Designing an antibody against a helix-turn-helix protein

The surface our binder covers joins a helical patch, rich in polar side chains, to a stretch of strand and loop where two adjacent aspartates lie among arginines and isoleucines. It belongs to a helix-turn-helix type 11 domain-containing protein from Flavobacteriales.

Target sequence: MKTTSYLAHESVKPHKERVHTKIIRGLRKIKKGTFEDIANACGLKDQQVWKRLSELKRQDKIIEDGIRICDDSGRPRTIWKIID

Starting antibody Fv: VH: QVQLQESGPGLVKPSETLSLTCTVSGGSISDGSSRYGWIRQPPGKGLEWIGSISSGGSTYYNPSLKSRVTISVDTSKNQFSLKMNSMTAADTAVYYCARQDRPPPGSSSYIQKILPYYWGQGTLVTVSS VL: QSALTQPPSVSGAPGQRVAISCTGSSAIDAKNFVVHWYQQLPRTAPKLLIYGNNQRQSGVPDRFSGSQSGTSASLVITGLQPEDEADYFCQSYDSKRERRVFGTGTKVTVL

Structure prediction before any mutation:
């Protein structure tokens, strides 16, 4: 009898599904934030986050909750929060 | 309470690289709640933003300095650093490190307030042959 | 050229009102003009006074107030006191170049 374990680690899941999980956890910690705030909370780079937010919105996991000026660039940024 | 302390050489020769470190106490750099940055002030003159770094390693640089500036973070030492290449006499200034906390939520129709900066005491860097 | 221009100096007697302007150049996006104000006492680091145009930082007396209209902002000090003698800087953003910008600075003198 042979147990074929899945060599189960993060390389088996799609990369963006793993990032979605990190984003949800980070956003729960901060309650709401811009993509930069979320990236900071998750320990991710900004570019790992911003495209994933539109995907999470289409899945009805997050919603827009206002606008804030980015303190580094001066650009307006959407504030996101979790749909509970 | 959060405190910030700059350290590094007070004298740098022209064309050499400045290396400064900011040590953070009373809070963790890796807690994901703050950004960290460098600002300088030439003697008797105004303030110039150099750049910032997030805990995830995203960097934001003043475009006028970007080609010669690197900001980095060392979470194991609770420090962040500035390297600035090709120093000239025009780079003589007091260099401040700073921390900005996560902005609080605001109304959906208003630009949210920005949390206050915590500033270090500053360190004078003189560029002289 | 400076993106935010302030008068080099203003002065007033104790108890008087002074105002410090901060005027944005064409580099400033009027729709997203957000201004912060810092006080810098001699030989010290700047201290945040006003953020988000008109919000006082904790511990700042209510004789300090801020306002903003278009690409102009103003810091007003009423009831001027000797300890208000300092340099004052506005700070905002140049969104096109994605940078923070500081004003040219204003020295307040108490007569």
């Amino acid at each position: 009898m042979k147990t074929t374990s899945y060599l189960a680690h993060e390389s088996v899941k799609p990369h963006k599904e793993r990032v979605h999980t990190k984003i949800i956890r980070g956003l729960r910690k901060i309650k709401k934030g811009t993509f930069e705030d979320i990236a900071n909370a998750c320990g991710l780079k900004d570019q790992q986050v911003w495209k994933r937010l539109s995907e999470l919105k289409r899945q009805d996991k997050i919603i827009e909750d206002g606008i804030r000026i980015c303190d580094d660039s001066g650009r307006p940024r959407t504030i996101w929060k979790i749909i509970d | 309470q959060v405190q910030l302390q700059e350290s590094g050489p007070g004298l740098v020769k022209p064309s050499e690289t400045l290396s400064l470190t900011c040590t953070v106490s009373g809070g963790s750099i890796s807690d994901g709640s703050s950004r960290y940055g460098w600002i300088r002030q030439p003697p008797g003159k105004g303030l110039e933003w150099i750049g910032s770094i997030s805990s995830g390693g995203s960097t934001y640089y003043n475009p006028s300095l970007k080609s010669r500036v690197t900001i980095s973070v060392d979470t194991s030492k609770n420090q962040f650093s500035l390297k600035m290449n090709s120093m000239t006499a025009a780079d003589t200034a007091v260099y401040y490190c700073a921390r900005q906390d996560r902005p609080p939520p605001g109304s959906s129709s208003y630009i949210q307030k920005i949390l206050p900066y915590y500033w270090g005491q500053g360190t004078l860097v003189t560029v002289s042959s | 050229q400076s993106a935010l221009t302030q008068p080099p100096s203003v002065s007033g007697a104790p108890g008087q009102r002074v105002a410090i302007s901060c005027t944005g150049s064409s580099a400033i996006d009027a729709k997203n003009f957000v201004v912060h104000w810092y006080q810098q006492l001699p030989r010290t680091a700047p201290k945040l006074l006003i953020y988000g145009n008109n919000q006082r930082q904790s511990g700042v007396p209510d004789r300090f107030s801020g306002s903003q209209s278009g690409t102009s902002a103003s810091l007003v000090i009423t009831g001027l006191q000797p300890e208000d003698e300092a340099d004052y800087f506005c700070q905002s953003y140049d969104s096109k170049r994605e940078r923070r910008v500081f004003g040219t600075g204003t020295k307040v003198t108490v007569l």

Nothing here is measured; every structure and outcome is computed. Numbering is sequential along each chain. Binder residues carry VH or VL, and unprefixed residues are the target's. Each trial is made from, and compared with, the best design so far, called the parent sequence.

Does the binder stick better with VH R102→P and VH Y110→L? Prediction: no, it binds far worse. In the parent's CDR-H3, VH R102 rests against I30 and VH Y110 grazes I67. The variant cannot be placed reliably on the target. Proline removes a long charged side chain and may distort the loop, but either replacement could be responsible.

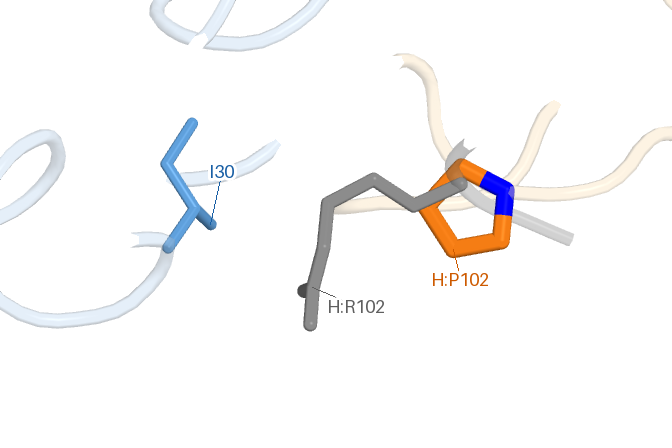
VH R102→P near target I30, with the variant overlaid on the parent's pose; the old side chain is gray, the new one orange and the target's residues blue. Each close-up shows one of several predicted models, with close polar atoms joined by dashes; some don't hold up in repeat predictions, and the text doesn't count them.

Does the variant with VH S108→H and VL E98→D enhance binding? Prediction: no, it greatly reduces binding. VH S108 has no lasting contact, whereas VL E98 in CDR-L3 lies against S73 and forms a salt bridge with R75. Aspartate keeps the charge but may lack the reach. With no dependable model of this complex, that remains a guess.

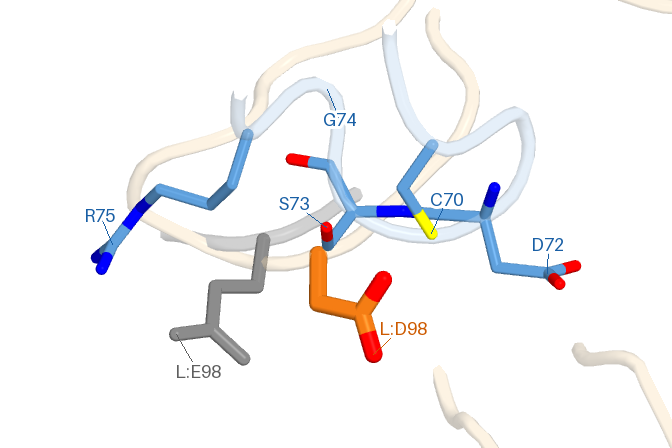
VL E98→D, overlaid on the parent's pose, near target D72, S73 and R75.

Is VH G32→I with VH S58→N harmful or helpful? Prediction: helpful, apparently. In CDR-H1, VH I32 keeps glycine's backbone hydrogen bond to N40 and adds packing against K29, I30 and A41. In CDR-H2, VH S58 hydrogen-bonds to D46, while VH N58 bonds to the backbones of L44 and D46 and lies against K45 and D46. Both plausibly fill unused space, and both enter the parent sequence.

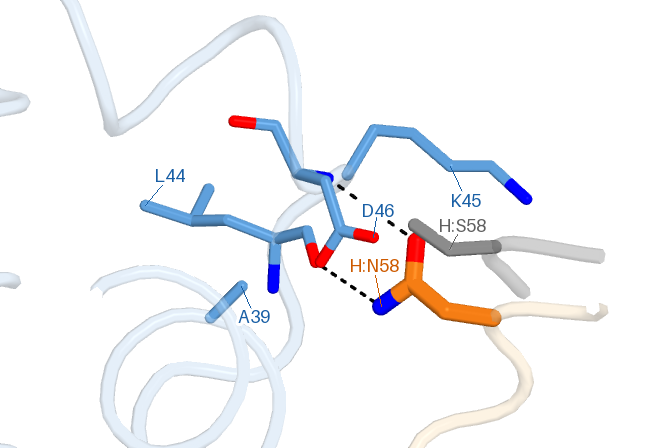
VH S58→N beside target L44, K45 and D46.

Does VH S33→F strengthen the binder's hold? Prediction: yes, it strengthens binding. The serine in CDR-H1 makes no consistent contact, but the ring reaches I30 and D37, probably burying more of the helical patch. Elsewhere, VH R102 gains a salt bridge with D72. The replacement is kept.

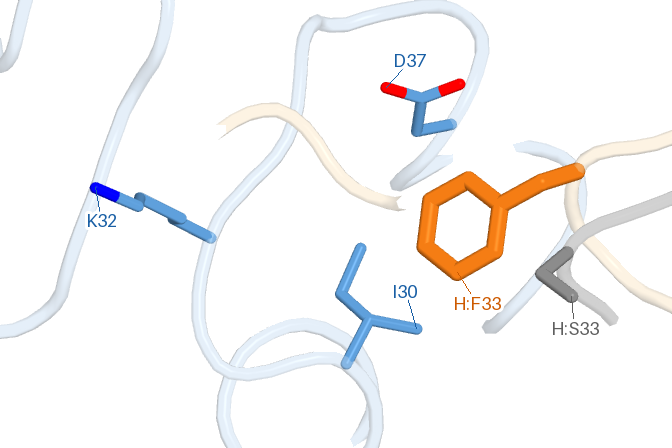
VH S33→F beside target I30, K32 and D37.

Would you expect VH F33→M with VL D94→L to make the binder stick better? Prediction: no, binding becomes much worse. Methionine retains the ring's contact with I30 but loses D37, while leucine in CDR-L3 gives up a faint touch on S73. These modest losses, accompanied by new salt bridges elsewhere, do not readily explain so large a drop. The parent sequence stands.

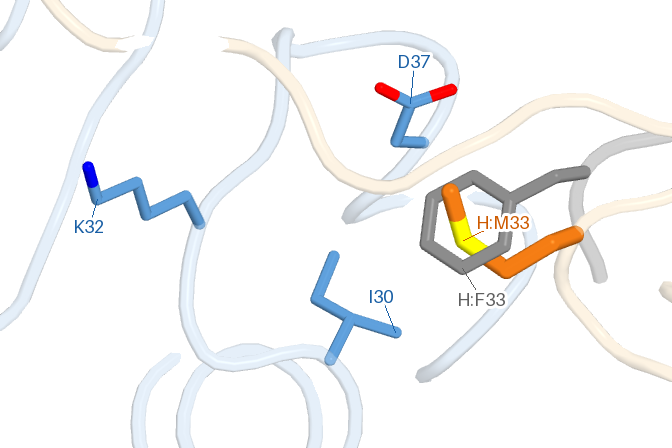
VH F33→M beside target I30, K32 and D37.

Does VH Q100→R enhance binding? Prediction: no, binding is essentially unaltered. The glutamine in CDR-H3 only brushes D71, and arginine packs against it and forms a salt bridge. However, VH R102 trades its bridge with D72 for a hydrogen bond to the I69 backbone, so gains and losses may cancel. The parent sequence is unchanged.

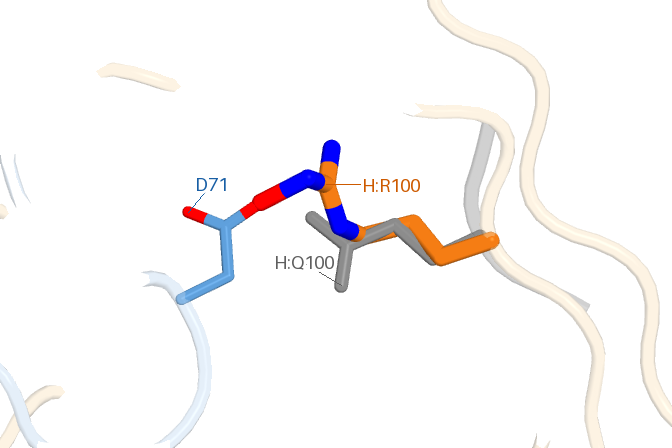
VH Q100→R beside target D71.

Is VH N58→D with VH P105→K harmful or helpful? Prediction: very harmful, apparently. In the parent, VH N58 bonds to the L44 and D46 backbones, and VH P105 in CDR-H3 nestles among K32, R68 and I79. No trustworthy placement emerges for the variant. Repulsion is a reasonable suspect, since aspartate would face an acidic residue and lysine two basic ones.

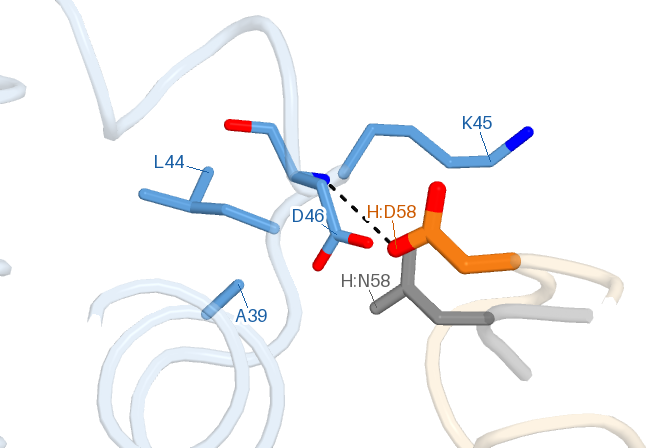
VH N58→D with target L44, K45 and D46.

Do VH Q100→R and VL N32→Y together strengthen the hold? Prediction: yes, they strengthen binding. VH R100 again pairs with D71. In CDR-L1, asparagine contacts I69, whereas tyrosine spans both I69 and P76, a nonpolar surface suited to a ring. VL R100 also gains a bridge with D71. Because the arginine replacement alone changes little, the tyrosine probably supplies the gain, by itself or in cooperation with it. Both are carried forward.

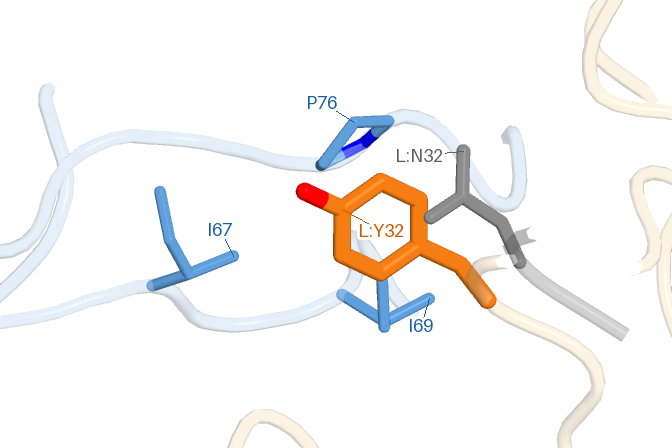
VL N32→Y beside target I67, I69 and P76.

What is your view of VH S54→T with VH Q112→E: does the binder stick better? Prediction: yes, binding improves. In CDR-H2, serine scarcely reaches N40, while threonine packs against it and makes a hydrogen bond. In CDR-H3, glutamate turns a packing contact with R68 into a salt bridge. Each suits its partner, though we cannot divide the credit. Both join the parent sequence.

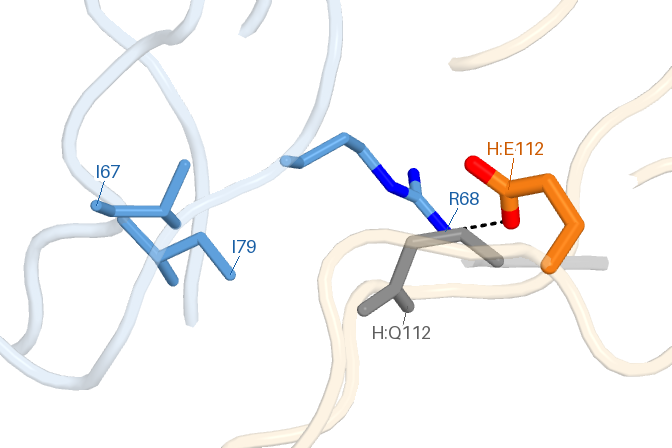
VH Q112→E beside target I67, R68 and I79.

Does VH S109→R enhance binding? Prediction: no, binding is about the same. This CDR-H3 serine skims I67, and arginine finds no stable partner. VH Y110 loses I67 and VH E112 loses its bridge with R68, suggesting that neither contact is indispensable. The replacement is not kept.

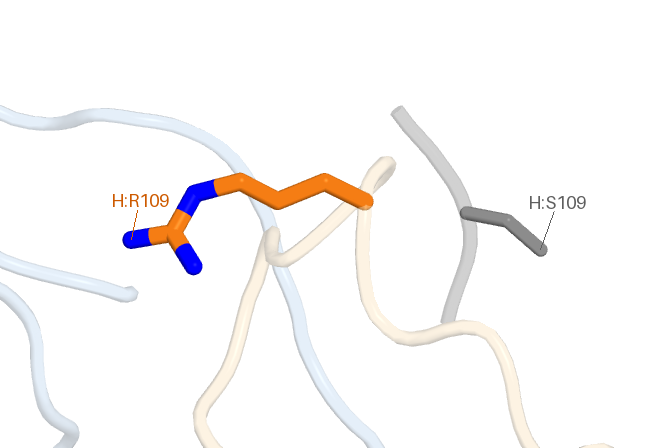
VH S109→R, with the parent overlaid on the new pose and no target residue close enough to draw.

Is VL D94→L with VL R100→I harmful or helpful? Prediction: strongly harmful, apparently. VL R100 in CDR-L3 forms salt bridges with D71 and D72 and hydrogen-bonds to their backbones. Isoleucine retains only packing against D72, and leucine again loses the slight contact with S73. Removing a positive partner from two aspartates seems the likelier cause, although it is not tested alone.

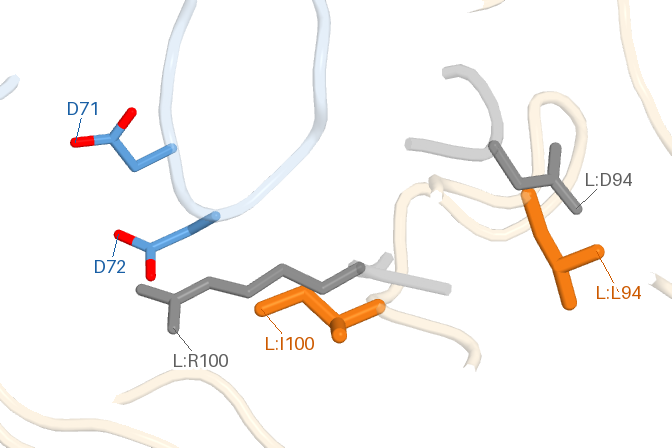
VL R100→I and VL D94→L with target D71 and D72.

Do VL Y32→F and VL V34→D strengthen the hold? Prediction: no, binding gets much weaker. The tyrosine's packing against I69 and P76 disappears, as does valine's marginal contact with I69, and the binder shifts on the target. The missing hydroxyl may matter, or a new charge near a nonpolar patch may unsettle CDR-L1.

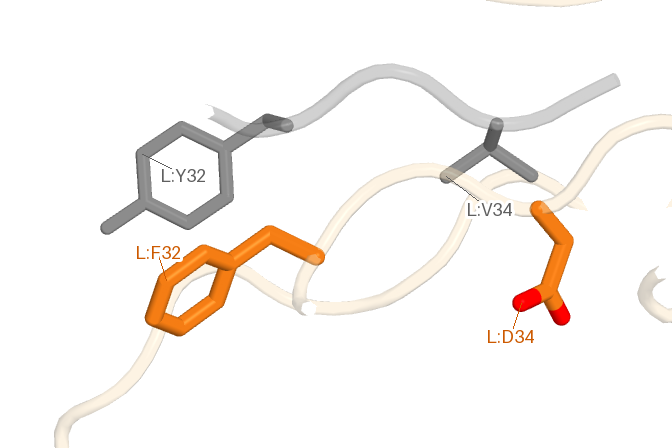
VL Y32→F and VL V34→D, with the parent overlaid on the new pose and no target residue close enough to draw.

Would you say VL K96→D makes the binder stick better? Prediction: no, binding stays roughly where it was. An acid near R75 sounds attractive, but this CDR-L3 position hydrogen-bonds to R75 through its backbone both before and after. That probably explains why reversing the charge matters so little. The parent sequence keeps its lysine.

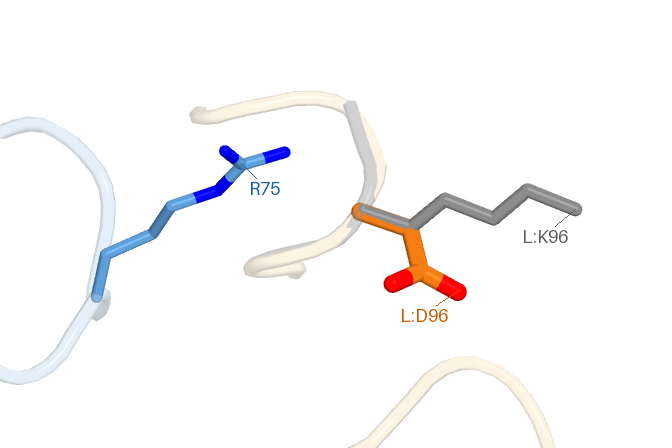
VL K96→D beside target R75.

Does the variant with VL V34→D and VL R100→V enhance binding? Prediction: no, it sharply reduces binding. The light touch on I69 goes, and the arginine's network with D71 and D72 shrinks to packing against D72. Valine cannot balance those charges, but VL V34→D also appears in another poor variant, so both replacements remain suspect.

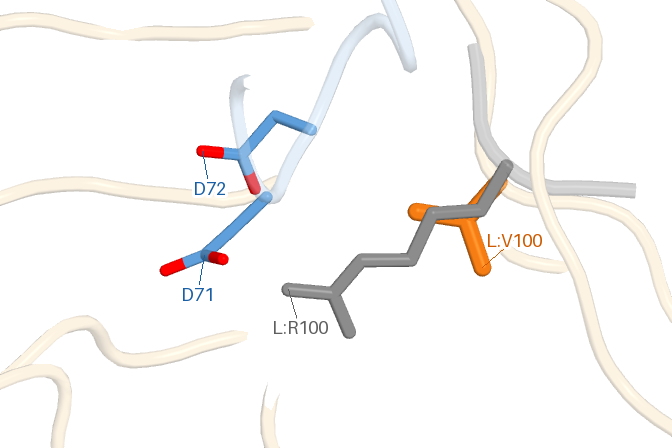
VL R100→V beside target D71 and D72.

Is VH F33→H with VH P105→W harmful or helpful? Prediction: harmful, apparently. Histidine contacts I30, where the parent's phenylalanine contacts D37. Tryptophan lies against K31, abandoning proline's place among K32, R68 and I79, perhaps because it is too bulky. Neither is kept.

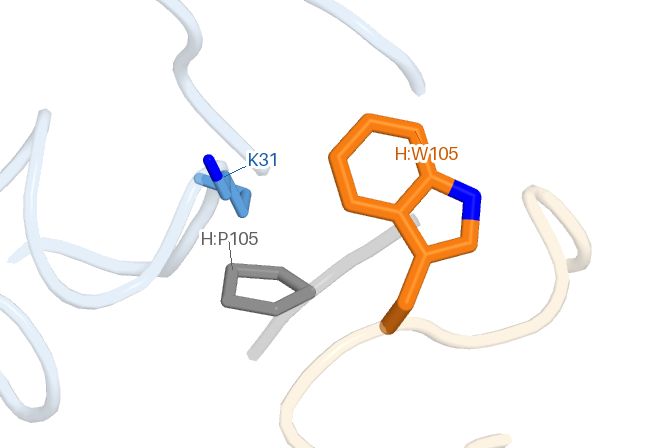
VH P105→W near target K31, with the parent overlaid on the new pose.

The best design carries VH G32→I, VH S33→F, VH S54→T, VH S58→N, VH Q100→R, VH Q112→E and VL N32→Y, and is predicted to bind far better than the start.

Its sequence: VH: QVQLQESGPGLVKPSETLSLTCTVSGGSISDIFSRYGWIRQPPGKGLEWIGSITSGGNTYYNPSLKSRVTISVDTSKNQFSLKMNSMTAADTAVYYCARRDRPPPGSSSYIEKILPYYWGQGTLVTVSS VL: QSALTQPPSVSGAPGQRVAISCTGSSAIDAKYFVVHWYQQLPRTAPKLLIYGNNQRQSGVPDRFSGSQSGTSASLVITGLQPEDEADYFCQSYDSKRERRVFGTGTKVTVL

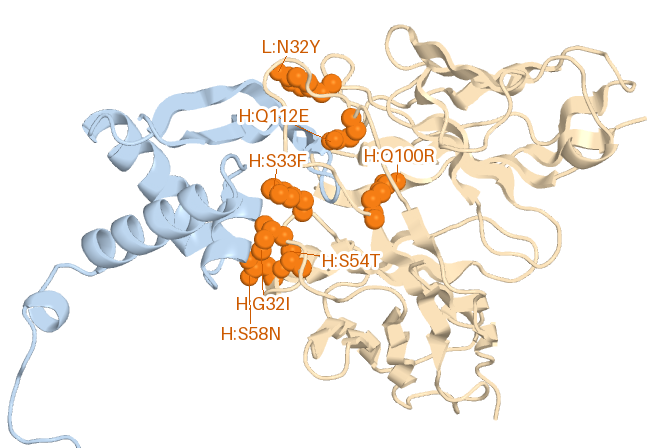
The final complex, with the target pale blue, the binder pale orange and side chains that differ from the start as orange spheres.

What, then, does this target want? On the helical patch around I30 and D37, the predictions favor substantial nonpolar side chains, VH I32 and VH F33, the latter helping as a single replacement. Nearby they favor neutral hydrogen-bonding residues, VH T54 for N40 and VH N58 for the L44 backbone.

At D71 and D72, they favor positive partners, notably VL R100 alongside VH R35, though adding VH R100 alone brings no clear gain. Around that center, they favor VL Y32 across I69 and P76, compact VH P105 against K32, R68 and I79, and, more tentatively, acidic VH E112 facing R68 and VL E98 facing R75.

The predictions discourage nonpolar replacements for VL R100, acids at VH 58 or VL 34, leucine at VL 94, proline at VH 102, and large side chains at VH 105. Each of these cautions rests on paired replacements, so the blame for any one remains an inference.